# Nanobody variants against a Knr4/Smi1-like domain-containing protein

Target, a Knr4/Smi1-like domain-containing protein: MDLVNHLLHDVKPSLSTHDLQQLNTAWGATKEDVDLLQLAYPHCPTSLISLLEKVDGTYHRDYGNNKIAVYMLGSGDKDIEYPYYLLSIQQMLHSSKEEEDISYLLEEGDDEAVDSQINSEGLLPGTYIHFSDCMNNGGTSRLFIDFNPSHEGVSGQIIRFFHDPDEYKVIANSFDEYLQQLIDNVFAFLKEEEE

Starting nanobody, numbered sequentially along the chain: QVQLVETGGGLVQPGGSLRLSCTASGFKFEFYLMNWVRQAPGKGLEWLSLIGALDGPTSYADSVKGRFTISRDNAKNTLYLQMNSLQPDDTAVYFCARFSLPPLLLDLEGLDHWGQGTQVTVSS

All structures and binding outcomes here came from computational prediction, and none was measured.

## 1. L50->F

With L50->F in the binder's CDR2, predicted affinity held about level. Phenylalanine rested against target L39 as leucine had, although binder A53 lost its backbone hydrogen bond to that residue. The larger hydrophobic group brought no net gain, and L50 stayed.

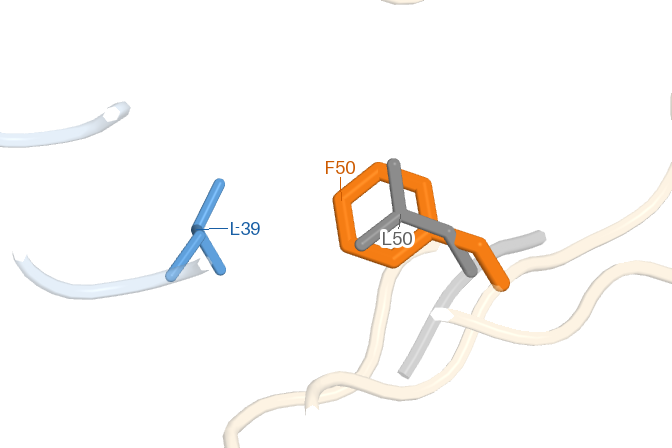
L50->F beside target L39, with the old side chain gray, the new one orange and the target residue blue. Dashes in these pictures mark polar contacts in a single prediction; the text goes by what most predictions agree on, which may be fewer bonds.

## 2. P57->L

Checked in silico, P57->L in CDR2 looked like a downgrade. Proline had lain against target L39; with leucine, the binder could not be placed reliably. Both are hydrophobic, so the missing feature may have been proline's ring, which restricts the backbone.

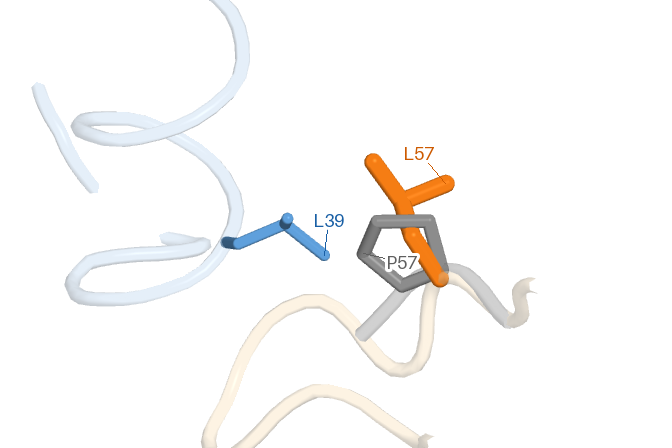
P57->L near target L39, with the variant laid onto the earlier design's pose.

## 3. P57->N

The P57->N variant was predicted to bind less well than the best design so far, still the starting sequence. A polar amide replaced the ring against target L39, and no dependable pose emerged. Asparagine probably offered neither proline's nonpolar surface nor its rigidity.

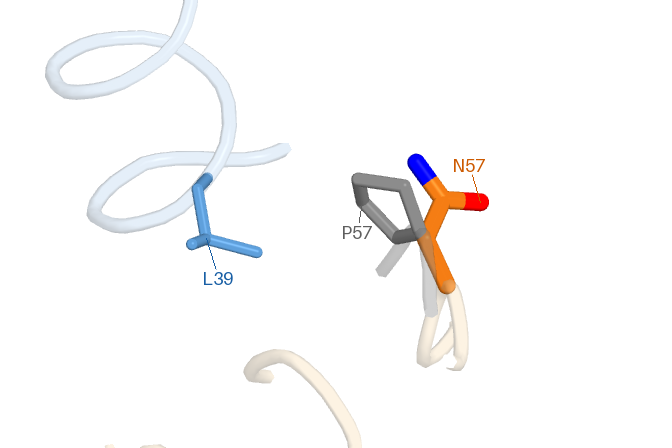
P57->N beside target L39.

## 4. A53->T

Swapping in A53->T left a weaker predicted binder. This CDR2 alanine had touched target P42 and made a backbone-to-backbone hydrogen bond with target L39. The variant's placement was uncertain, but threonine's branched side chain may have been too bulky where the two backbones met.

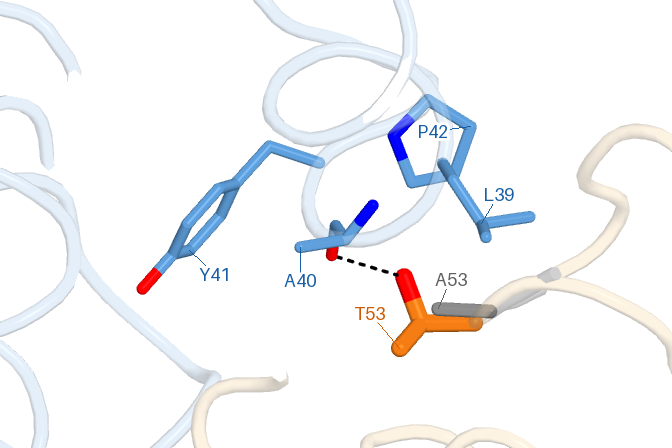
A53->T with target L39, A40, Y41 and P42.

## 5. L33->I

On this prediction, L33->I in CDR1 made little difference to binding. Isoleucine covered target L39 and A40 just as leucine had, suggesting that this nonpolar patch accepted either branching pattern. The starting sequence remained the best design so far.

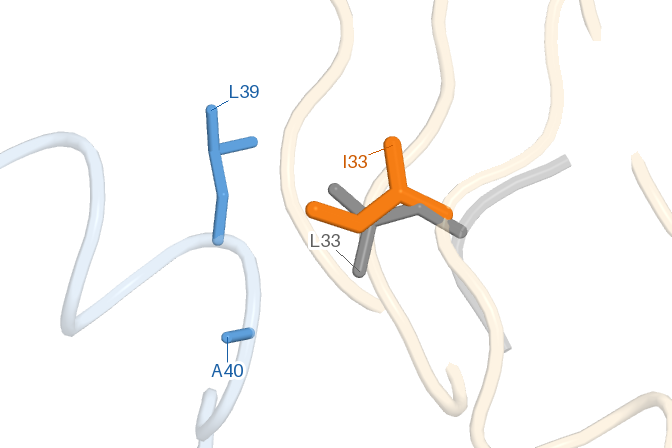
L33->I with target L39 and A40.

## 6. F31->Y and L101->I

As a result of F31->Y in CDR1 and L101->I in CDR3, predicted affinity rose sharply. Binder Y31 kept phenylalanine's contacts with target G126 and T127 but not N148, while binder I101 kept target P125 but not G126. Elsewhere, binder A53 lost target P42, and binder P103 lost target A40.

These losses did not explain the gain. Tyrosine's hydroxyl or isoleucine's branching might have suited this target loop better, but neither change was tested alone. Both were carried forward.

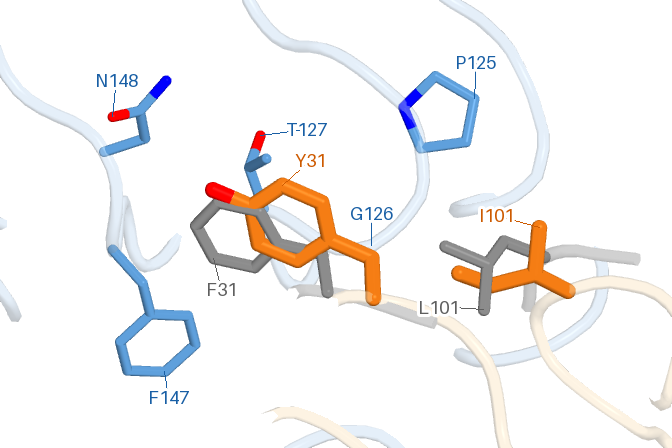
F31->Y and L101->I with target P125, G126, T127, F147 and N148.

## 7. L33->R

In silico, L33->R looked like a severe downgrade from the new best design so far. Leucine had covered target L39 and A40, whereas the arginine variant found no convincing pose. Those nonpolar target side chains likely offered nothing to compensate for burying a charge.

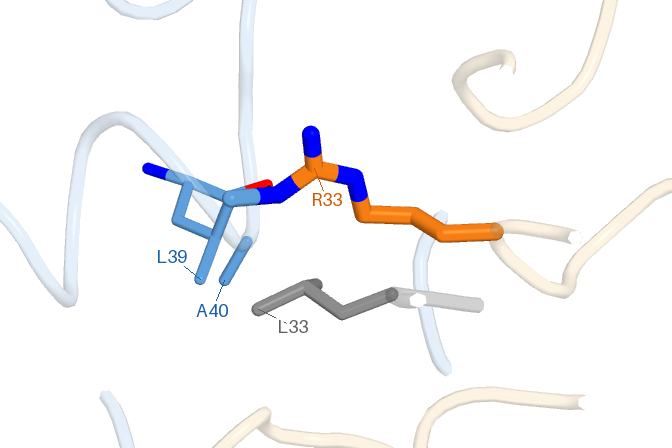
L33->R with target L39 and A40.

## 8. A53->T

The A53->T variant, now made alongside binder Y31 and I101, was predicted to bind far less well than the best design so far. Alanine had retained its backbone hydrogen bond to target L39; threonine again left the complex poorly defined. Space at this position apparently remained tight.

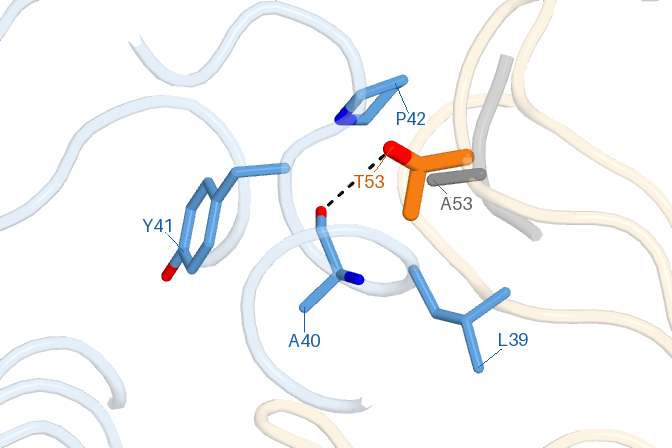
A53->T among target L39, A40, Y41 and P42.

## 9. K28->A

Swapping in K28->A in CDR1 gave a stronger predicted binder. The lysine had originally formed a salt bridge with target E121, but in the best design so far it only grazed target E121 and L124. Alanine made no consistent contact, while binder P103 regained target A40.

Removing a long, flexible, scarcely engaged side chain may have let the binder settle better, though the contacts gave no direct explanation. A28 was carried forward.

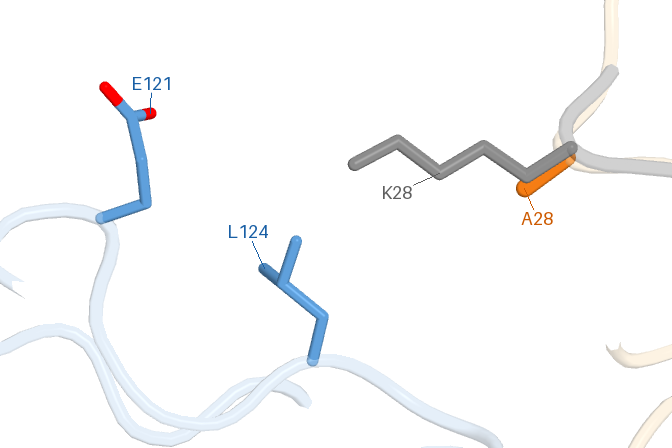
K28->A with target E121 and L124.

## 10. Y31->N and A53->F

On this prediction, Y31->N with A53->F made binding much weaker. Tyrosine had lain over target G126 and T127, and alanine had touched target A40 while hydrogen bonding to L39. No reliable pose remained. Losing an aromatic ring at one site or crowding one into the other could each have been responsible.

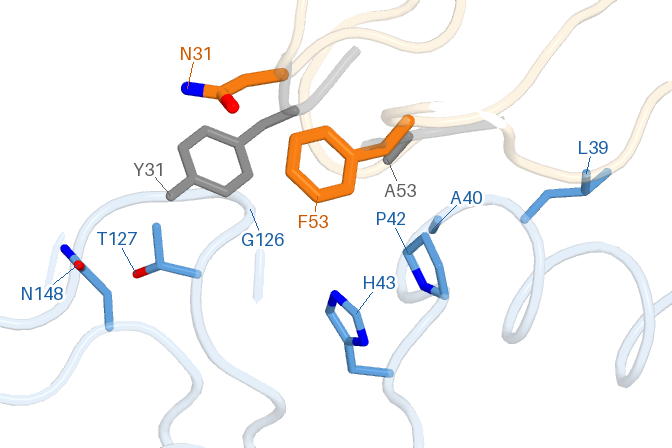
Y31->N and A53->F with target L39, A40, P42, H43, G126, T127 and N148.

## 11. L105->M

As a result of L105->M in CDR3, predicted affinity increased. Leucine had made no lasting contact, whereas methionine just reached target L36. Its flexible, unbranched chain may have fitted the edge of this hydrophobic helix surface, although so light a contact was thin evidence. M105 joined A28, Y31 and I101 in the best design so far.

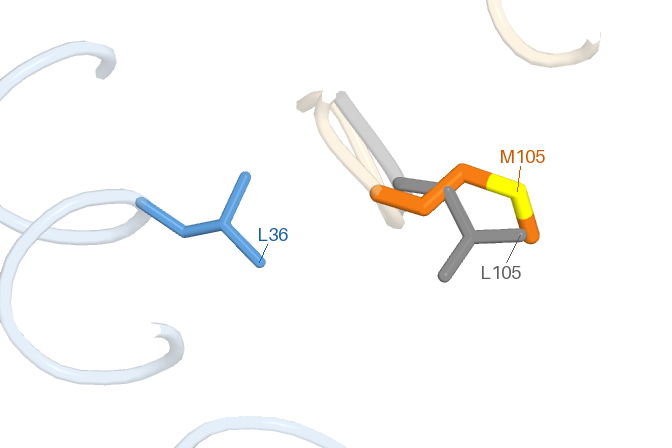
L105->M beside target L36.

## 12. P57->I

Checked computationally, P57->I looked like a large step down. Isoleucine preserved the contact with target L39, but over in CDR3, binder P103 lost target A40 and binder L106 lost target L39. Together with the leucine and asparagine results, this suggested that proline helped set how the whole binder sat.

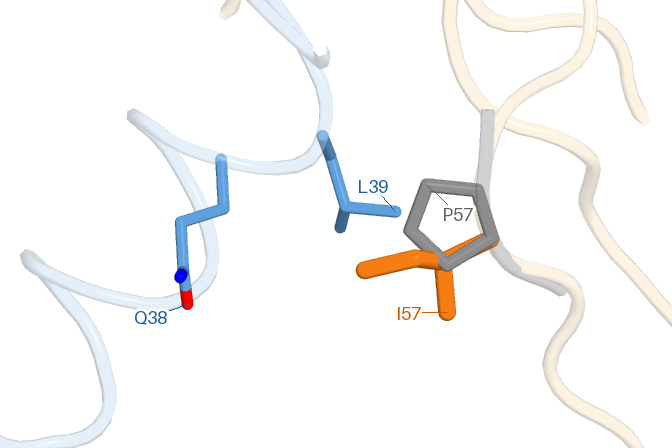
P57->I with target Q38 and L39.

## 13. A53->M and L104->S

The variant carrying A53->M and L104->S was predicted to bind far more weakly than the best design so far, and its position on the target was unresolved. Binder A53 had sat close to target L39 and A40. Binder L104 had leaned on target L93 and H94, with a backbone hydrogen bond to Q90. Serine would supply little of that nonpolar surface, but its effect could not be separated from methionine's.

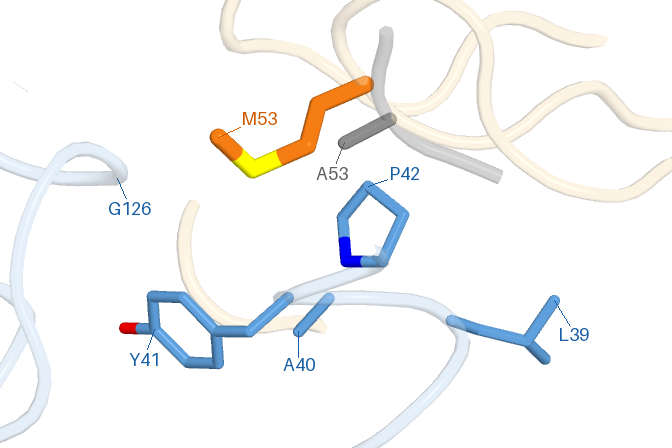
A53->M with target L39, A40, Y41, P42 and G126.

## 14. Y31->L and P102->Q

With Y31->L and P102->Q swapped in, the modelled binder ended up much weaker, and its pose shifted. Binder residue 31 left target G126 and T127 for H60. Proline had nestled among target Y41, L93, S96 and K97, whereas glutamine only brushed S96 and H130.

Binder P103 also lost target L36 and A40, and binder L106 lost target L39. Either the aromatic ring or the rigid proline, or both, may have held the earlier orientation.

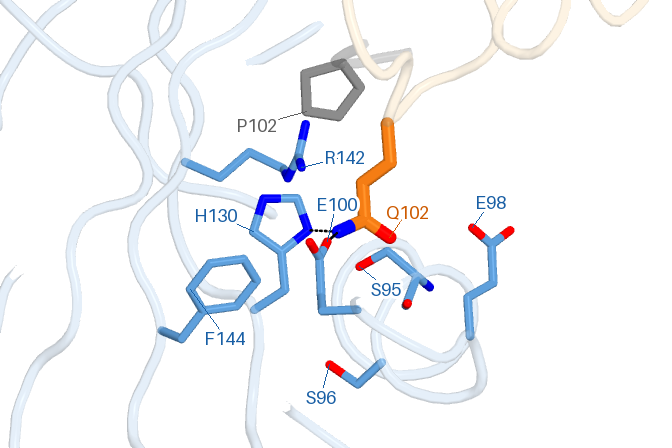
P102->Q with target residues including S96 and H130, with the old binder laid onto the new pose.

## 15. Y31->K

On this prediction, Y31->K weakened binding greatly. Tyrosine had covered target G126 and T127, and the lysine variant had no trustworthy placement. Glycine leaves its backbone accessible to a flat ring, a fit that a flexible, charged chain probably could not reproduce.

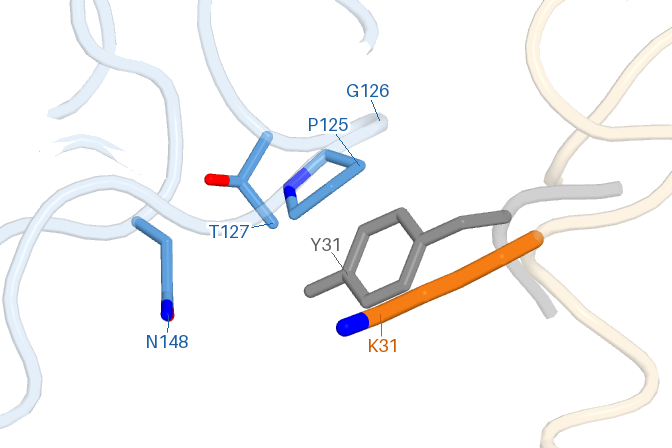
Y31->K with target P125, G126, T127 and N148.

## 16. A53->M

As a result of A53->M alone, predicted affinity fell steeply. Alanine's close fit against target L39 and A40 gave way to an uncertain pose. As with threonine, excess bulk was the likely cause. This change could therefore have accounted for design 13, leaving the cost of L104->S unknown.

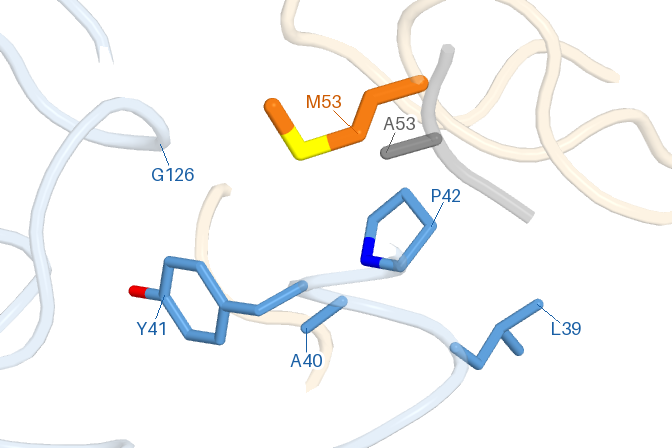
A53->M among target L39, A40, Y41, P42 and G126.

## 17. G52->P and M105->F

Checked in silico, G52->P in CDR2 with M105->F in CDR3 looked like a major downgrade. Glycine had only skimmed target L39, and methionine target L36, yet the variant could not be placed with confidence. Proline may have distorted the backbone beside binder A53, or phenylalanine may have fitted poorly; neither was tested alone.

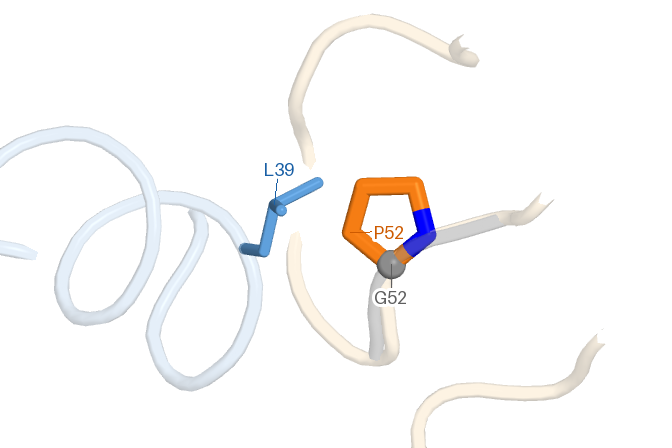
G52->P near target L39, with the variant laid onto the earlier design's pose.

## 18. I101->F

The I101->F variant was predicted to bind about as well as the best design so far. Isoleucine by then touched both target P125 and G126; phenylalanine kept these and added K97. Binder L106 gained a backbone hydrogen bond to target E32, but binder P102 lost target Y41 and S96. The gains and losses may have cancelled, and I101 stayed.

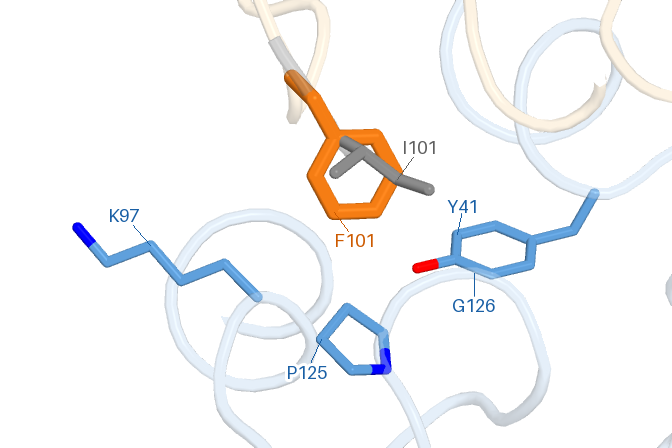
I101->F with target Y41, K97, P125 and G126.

## The best design and what this target wants

Design 11 was the best overall. It carried K28->A, F31->Y, L101->I and L105->M, had a confidently modelled interface, and was predicted to bind far better than the start.

Final sequence: QVQLVETGGGLVQPGGSLRLSCTASGFAFEYYLMNWVRQAPGKGLEWLSLIGALDGPTSYADSVKGRFTISRDNAKNTLYLQMNSLQPDDTAVYFCARFSIPPLMLDLEGLDHWGQGTQVTVSS

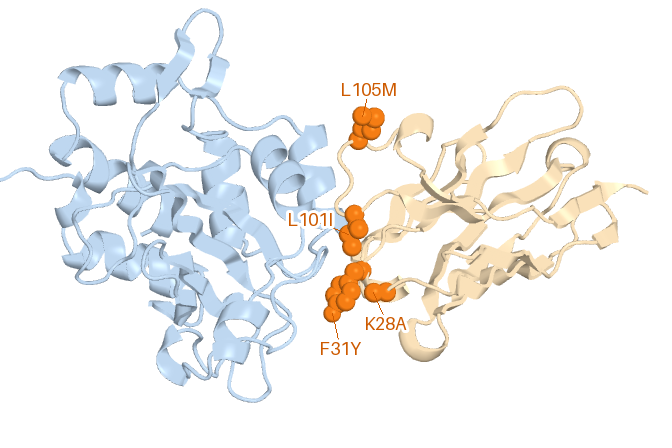
The whole final complex, with the target pale blue, the binder pale orange and side chains that differ from the start as orange spheres.

The predictions favored a largely hydrophobic binding face. Binder L33, L50, P57, P103 and L106 surrounded the target helix bearing L36, L39 and A40, with binder L54 against target P42 nearby. Isoleucine at binder position 33 and phenylalanine at 50 were tolerated, but proline beat every replacement tried at 57. Position 53 did best with a small alanine, whose backbone hydrogen bonded to target L39.

On the target's P125 to T127 loop, the predictions favored an aromatic residue at binder position 31 and a hydrophobic one at 101, with tyrosine and isoleucine improving the design as a pair. Binder P102 and L104 covered the target helix around L93, although neither was changed alone. At the margins, alanine was preferred to lysine at binder position 28, and methionine to leucine at 105.

The predictions argued against a positive charge at binder position 31 or 33, anything bulkier than alanine at 53, and giving up the proline at 57.